A nanobody against an Enterobacter tetratricopeptide repeat protein

The surface the binder covers lies near the C-terminus of the target, a tetratricopeptide repeat protein from Enterobacter, possibly a single domain of it. It is a patch of helix and loop that mixes aromatic, aliphatic and acidic side chains. All structures and binding changes here are computed, and none has been measured.

Target: MSAKGLGVEVDYHKAFEFYMKSALRNYAQAQNNVAFCYVSGQGVKKDYSKAMEWYLKAAQQNHAEAQNNIGVMYEKAEGIPQDYAQVMTWYLKAASNGNANAKKNIGNLYYYGKGVPQDYAKAMEWYESIKNTDIYLPE

Starting nanobody: DVQLVESGGGLVQPGGSLRLSCAASESIAGIKFLAWYRQGPGEQRELVAVIVGDDKTSYADSVKGRFTISRDNAKNMVYLLMSNLRPEDTAVYYCNRARGKPWGQGTQVTVSS

Folding the sequences together gives this model.
């Protein structure tokens, strides 16, 4: 199924093939994009195992968004059992590489007490470390 | 930006109590995270207490059970009630919101040995 955007019809299958060519050349952003296609089923049948494989390739190159996305897969149990120790490990890697969403996600782990004891002070410290003002805090 | 002015510091004896106040220049009703920090001589500023919304609170381990943060949205005030004070509580105390800048001048609390 093709998606439409900005008046231009987008063919998800062709987009996936394009990302795959670049991902095979070891471009981390393309590897992250391929993994996202497998998570969402865009242009390819959804496959969490293949998504993890491609996220890991990007993450090994210190791609911060991919590192955060691996943490999300563990938190949502997408093709793997939920594991908050792994969630924290991957979010910390992403945060150390400057990923603002990972910092928010760690803050949320403390804010809601997921895998760690609930601690609003620690949550606040993580939220304060976010430099991107477009990231909003929990209600 | 909301300006926050700290007051209420002073010299107290160990075991004493003190209430710090933080006056905001604008309404704080929409500010979700408000906190007190402190900075001792030669030390980095550390978070001491936070209030989230109206009544959700957390404290640094060093002050749990002795300090209480509160807010009064109608008066645009944040408070820190400090009890059973110890010499190691000696510091300049600051109030701020999440991601707040600039820092105020703070209020000095000195607990004599």
């Amino acid at each position: 199924m093709s998606a439409k955007g900005l008046g231009v019809e987008v063919d998800y299958h062709k987009a996936f093939e394009f990302y795959m060519k670049s991902a095979l050349r070891n471009y981390a952003q393309a590897q992250n994009n391929v993994a996202f296609c497998y998570v969402s089923g865009q242009g390819v049948k959804k496959d969490y195992s293949k998504a993890m494989e491609w996220y890991l390739k990007a993450a090994q190159q210190n791609h911060a968004e991919a590192q955060n996305n691996i943490g999300v897969m563990y938190e949502k149990a997408e093709g793997i059992p939920q594991d908050y120790a792994q969630v924290m490990t991957w979010y910390l890697k992403a945060a150390s590489n400057g990923n603002a969403n990972a910092k928010k996600n760690i803050g949320n782990l403390y804010y809601y007490g997921k895998g760690v004891p609930q601690d609003y002070a620690k949550a606040m410290e993580w939220y304060e470390s976010i430099k991107n003002t477009d990231i909003y805090l929990p209600e | 930006d909301v300006q926050l002015v700290e007051s209420g510091g002073g010299l107290v004896q160990p075991g004493g109590s003190l209430r710090l106040s933080c006056a905001a220049s604008e309404s704080i009703a929409g500010i979700k995270f408000l906190a007190w920090y402190r900075q001792g001589p030669g030390e980095q500023r550390e978070l001491v207490a936070v209030i989230v919304g109206d009544d959700k609170t957390s404290y640094a381990d060093s002050v749990k059970g002795r300090f209480t943060i509160s807010r009064d949205n109608a008066k645009n005030m944040v408070y820190l009630l400090m009890s059973n004070l110890r010499p190691e509580d000696t510091a300049v105390y600051y109030c701020n919101r999440a991601r707040g800048k600039p820092w105020g001048q703070g209020t000095q609390v000195t607990v004599s040995s």

Numbering is sequential along each chain and follows no antibody scheme. At the start, the binder's CDR1, CDR2 and framework cover the target's Tyr111, Tyr120, Ala121 and Met124, with hydrogen bonds to Glu128 and to stretches of backbone. Each candidate carries replacements in the binder and is compared with the parent, the best design so far.

The first candidate is modified through Thr57Met and Ser58Tyr, and its predicted affinity falls. In the parent's CDR2, Thr57 only grazes the target's Tyr120, while Ser58 lies against Tyr120 and Ala121 and hydrogen-bonds to the Tyr120 backbone. The candidate cannot be placed reliably, so its contacts are unknown. A ring at 58 may be too bulky, though either replacement could be responsible.

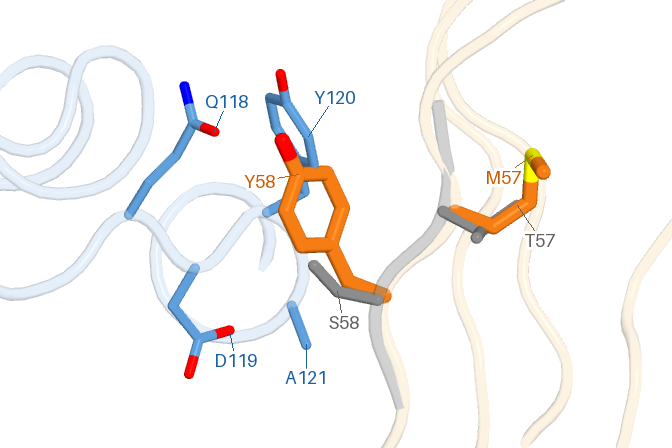
Thr57Met and Ser58Tyr overlaid on the parent's pose near the target's Asp119, Tyr120 and Ala121, with old side chains gray, new ones orange and target residues blue. These views use one predicted model apiece and draw its polar contacts as dashes; the discussion ignores those that don't recur across predictions.

With Val50Tyr, the binder is expected to bind less readily. Val50 in CDR2 nestles against the target's Tyr120, Ala121 and Met124, a largely nonpolar spot suited to a compact hydrocarbon. No dependable pose emerges with tyrosine, perhaps because its ring holds the surfaces apart.

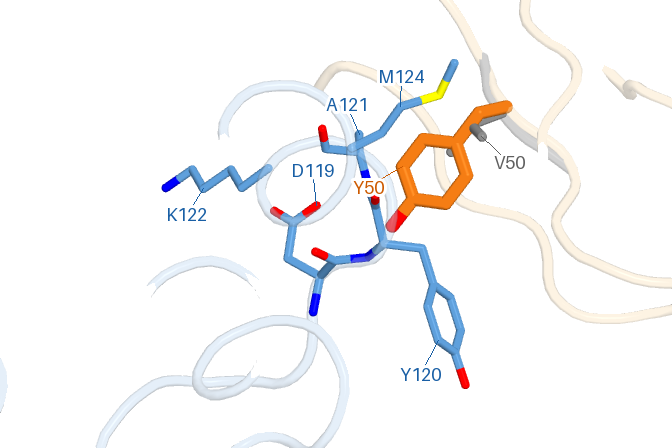
Val50Tyr overlaid on the parent's pose, with the target's Tyr120, Ala121 and Met124.

The variant with Val50Phe and Arg97His is predicted to bind less strongly. Its placement is again uncertain. Phenylalanine lacks tyrosine's hydroxyl, which points to ring size as a shared problem at 50. However, Arg97 in CDR3, which brushes the target's Met124 and Glu128, changes too and may contribute.

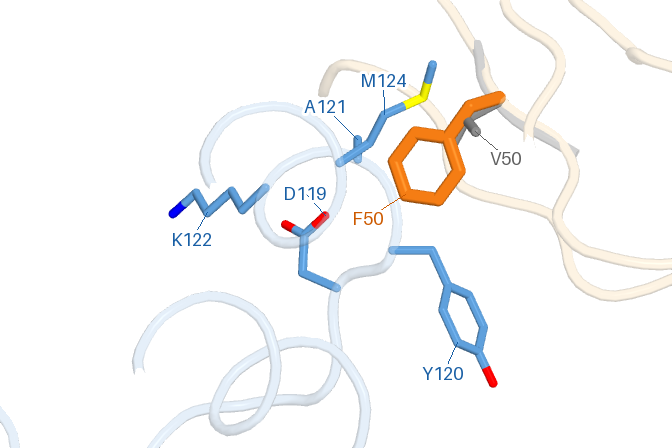
Val50Phe overlaid on the parent's pose beside the target's Tyr120, Ala121 and Met124.

On this prediction, Lys32Tyr would make binding weaker. Lys32 in CDR1 lies along the target's Glu139 and hydrogen-bonds to the backbone of Pro138 and Glu139. A flexible, positive side chain suits this acidic chain end, and a rigid, neutral ring plausibly cannot stand in. The model finds no clear pose.

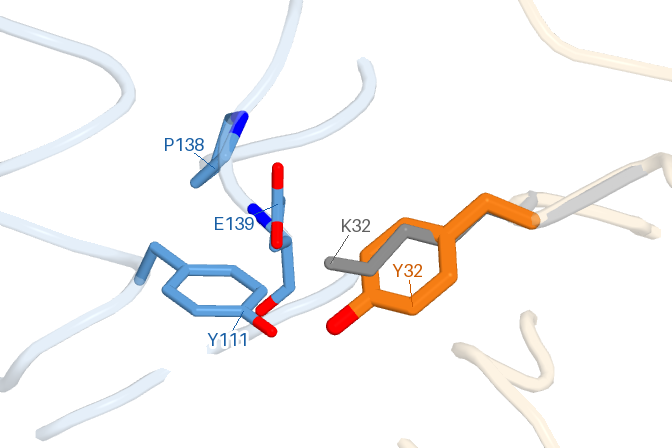
Lys32Tyr overlaid on the parent's pose near the target's Tyr111, Pro138 and Glu139.

Ser58Glu is the next replacement, and computed affinity drops. The candidate has no trustworthy placement. Where serine fits close against the target's Tyr120 and Ala121, glutamate may be too long, and it would also bring negative charge near the target's Asp119.

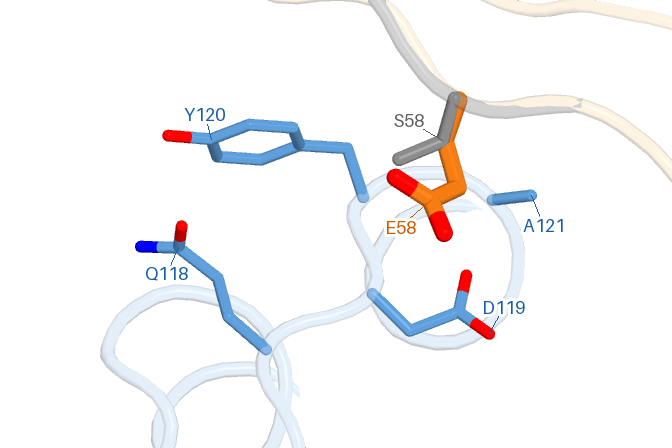
Ser58Glu overlaid on the parent's pose, with the target's Asp119, Tyr120 and Ala121.

Carrying Lys32Pro and Phe33Gly, the binder is predicted to engage the target less readily. Its pose is unresolved. The pair removes both the lysine's amine and the ring of Phe33, which rests on the target's Tyr111, Met124 and Leu137. Proline and glycine could also reshape CDR1, and these effects cannot be separated.

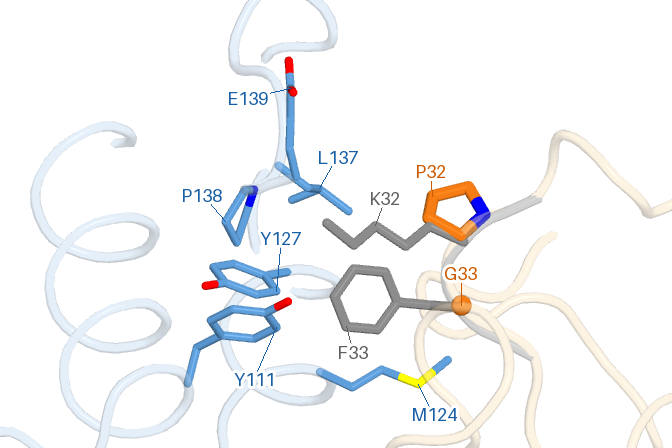
Lys32Pro and Phe33Gly overlaid on the parent's pose, with the target's Tyr111, Met124, Leu137 and Glu139.

The variant with Ala35Tyr and Thr57Ser probably binds less strongly, by this calculation. The methyl of Ala35 in CDR1 meets the target's Met124 directly, whereas Thr57 is marginal. Crowding by tyrosine is the likelier explanation, but the replacements come together and yield no firm pose.

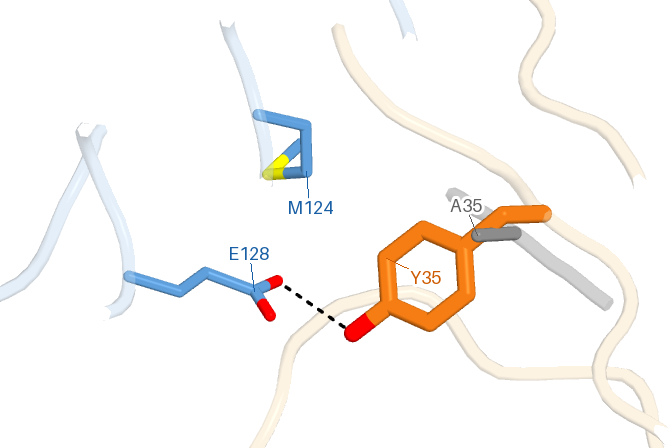
Ala35Tyr with the target's Met124 and Glu128.

As modelled, Lys32Ile would weaken binding. Isoleucine has no side-chain donor for the backbone of the target's Pro138 and Glu139, and no charge to complement the glutamate. That may be why the binder cannot be positioned with confidence.

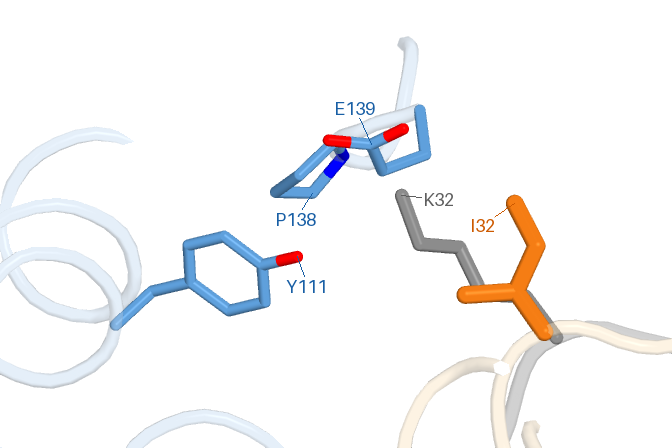
Lys32Ile near the target's Tyr111, Pro138 and Glu139.

The binder is next altered through Lys32Val, and its predicted affinity declines. The pose is again doubtful. Since a small side chain does not substitute either, lysine's reach and charge seem to matter more than bulk beside the target's Glu139.

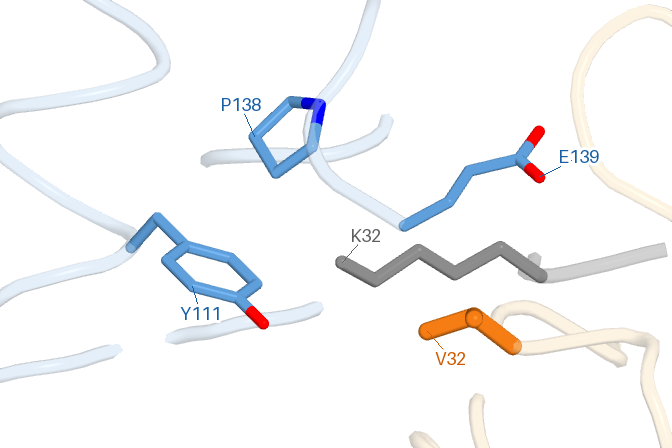
Lys32Val near the target's Tyr111, Pro138 and Glu139.

With Lys56Trp, the binder is expected to bind less readily. Lys56 in CDR2 lies against the target's Tyr120, and lysine's long hydrocarbon stem can adapt to an aromatic face. Tryptophan might in principle stack there, but no convincing complex forms in the model.

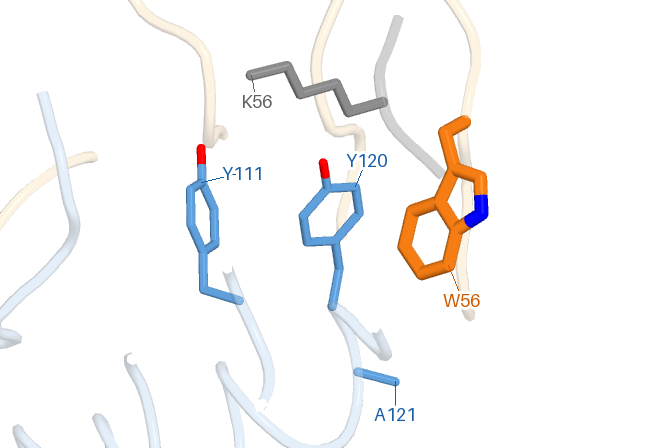
Lys56Trp with the target's Tyr111, Tyr120 and Ala121.

The Lys56Tyr variant is predicted to bind less strongly. It too lacks a reliable pose. Both rings give up lysine's flexibility and positive charge, either of which could matter beside the target's Tyr120. The starting design remains the parent.

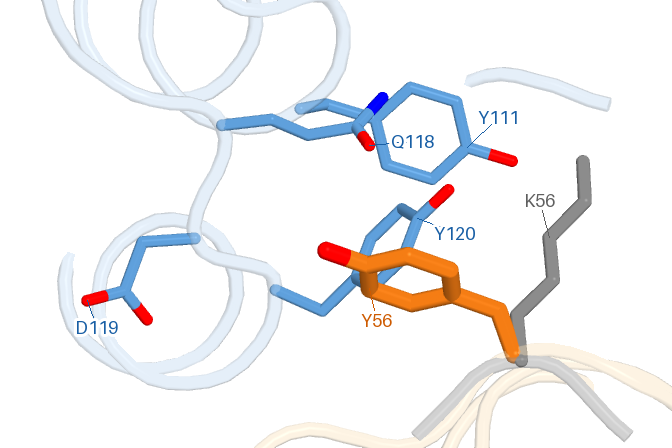
Lys56Tyr overlaid on the parent's pose near the target's Tyr111, Asp119 and Tyr120.

On this prediction, Arg99Trp would make binding stronger. Arg99 in CDR3 hydrogen-bonds to the backbone of the target's Tyr127 and Ile135. Tryptophan instead spreads across Tyr127, Glu128, Ile135 and Leu137, with a backbone hydrogen bond involving Glu128. Covering this partly hydrophobic patch with a broad ring apparently outweighs the lost arginine bonds. This candidate becomes the parent.

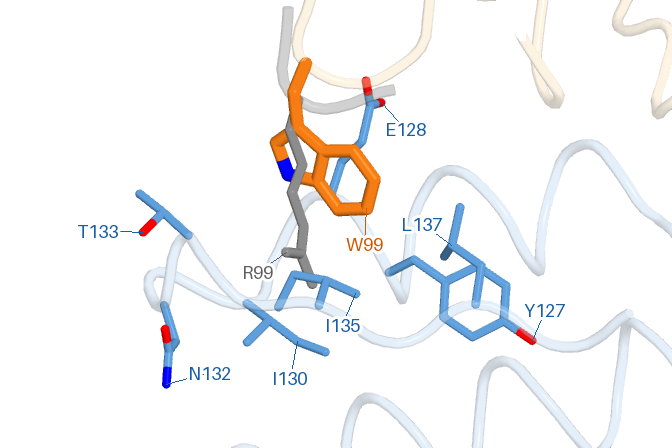
Arg99Trp with the target's Tyr127, Glu128, Ile135 and Leu137.

The new parent is modified through Ala98Leu, and its predicted affinity rises sharply. Ala98 in CDR3 reaches only the target's Met124, while leucine extends to Tyr127 and Glu128, probably filling spare room along the helix. Its neighbors adjust. The binder's Tyr37 now leans on Glu128, Trp99 trades its Glu128 contacts for a hydrogen bond to the Tyr127 backbone, and Phe33 leaves Leu137. Leu98 is carried forward with Trp99.

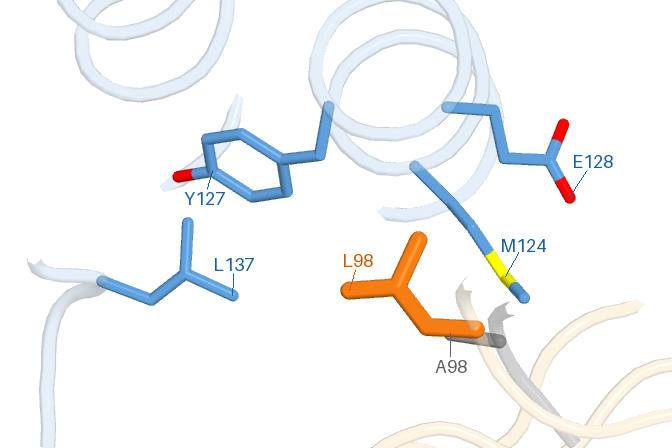
Ala98Leu with the target's Met124, Tyr127, Glu128 and Leu137.

With Arg97Lys, the binder is expected to bind about as before. Both side chains are positive and only skim the target's Met124, so the exchange alters little at the interface. The parent keeps Arg97.

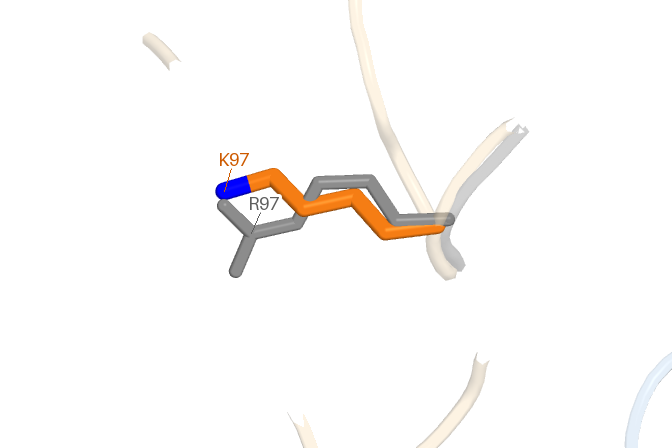
Arg97Lys, with no target residue near enough to be drawn.

The variant with Lys32Ile and Lys56Val is predicted to bind far less strongly. In this parent, Lys32 hydrogen-bonds to the target's Tyr111 as well as the Pro138 and Glu139 backbone, and Lys56 still rests against Tyr120. Short, uncharged side chains presumably cannot reproduce these contacts, and no credible pose results. Lys32Ile was unfavorable alone earlier, but the share due to Lys56Val is unknown.

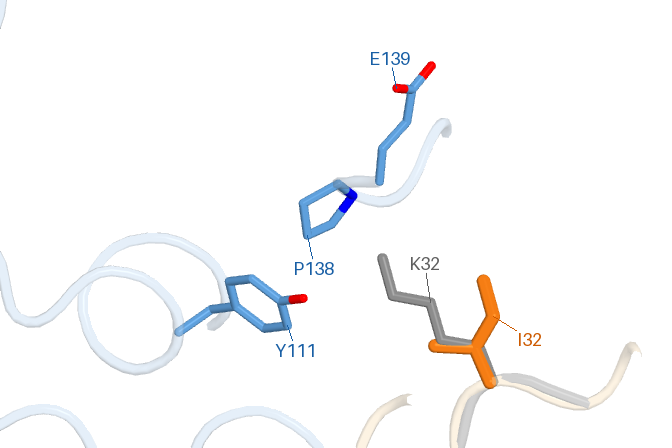
Lys32Ile overlaid on the parent's pose near the target's Tyr111, Pro138 and Glu139.

As computed, Ser58Gly with Tyr59Arg would strengthen binding. Glycine gives up serine's hydrogen bond to the target's Tyr120 backbone and keeps only slight contact with Tyr120 and Ala121. Arg59, like the tyrosine before it, merely grazes Ala121. Elsewhere, Trp99 gains the target's Ile130, while the binder's Asp61 comes near the like-charged Asp119. These contacts do not readily explain the gain. Glycine may let the surfaces settle and arginine may offset the nearby negative charge, but neither is tested alone. Both are kept.

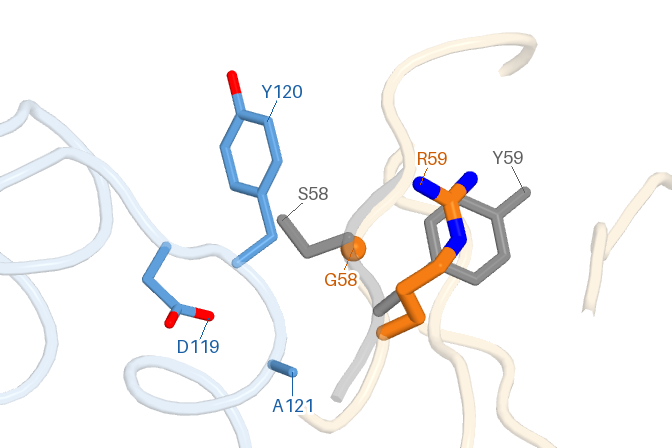
Ser58Gly and Tyr59Arg with the target's Asp119, Tyr120 and Ala121.

The best design therefore carries Ser58Gly, Tyr59Arg, Ala98Leu and Arg99Trp. It is predicted to bind far better than the start, although its modelled interface is only moderately certain.

Final nanobody: DVQLVESGGGLVQPGGSLRLSCAASESIAGIKFLAWYRQGPGEQRELVAVIVGDDKTGRADSVKGRFTISRDNAKNMVYLLMSNLRPEDTAVYYCNRLWGKPWGQGTQVTVSS

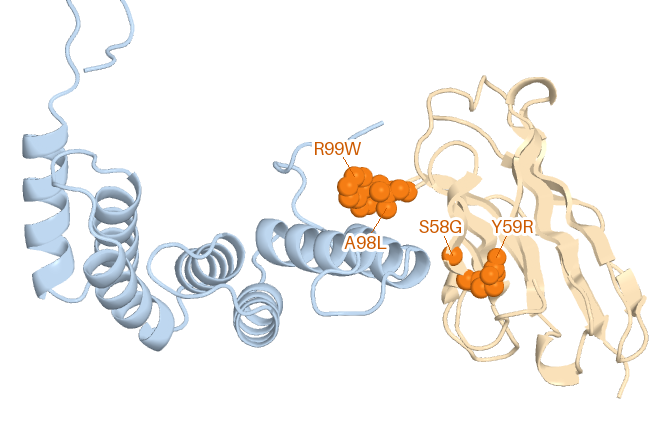
The whole final complex, with the target pale blue, the binder pale orange and side chains that differ from the start as orange spheres.

For this target, the predictions favor nonpolar cover over the helical surface from Tyr120 to Glu128, centered on Met124. The binder supplies it with Phe33, compact Ala35 and Val50, and Leu47 and Val52, while its Tyr37 hydrogen-bonds to the target's Glu128. The clearest room for larger side chains is in CDR3, with leucine at 98 against Met124, Tyr127 and Glu128, and tryptophan at 99 against Tyr127, Ile130 and Leu137.

The predictions also favor a very small residue at binder position 58, with glycine tested only alongside Arg59, and accept arginine or lysine at 97. Lysine is preferred at 56 and at 32, even though Lys32 is not among the final model's main contacts. They argue against aromatic rings at 50 and 56, glutamate at 58 and uncharged replacements at 32, and less certainly against tyrosine at 35 or 58.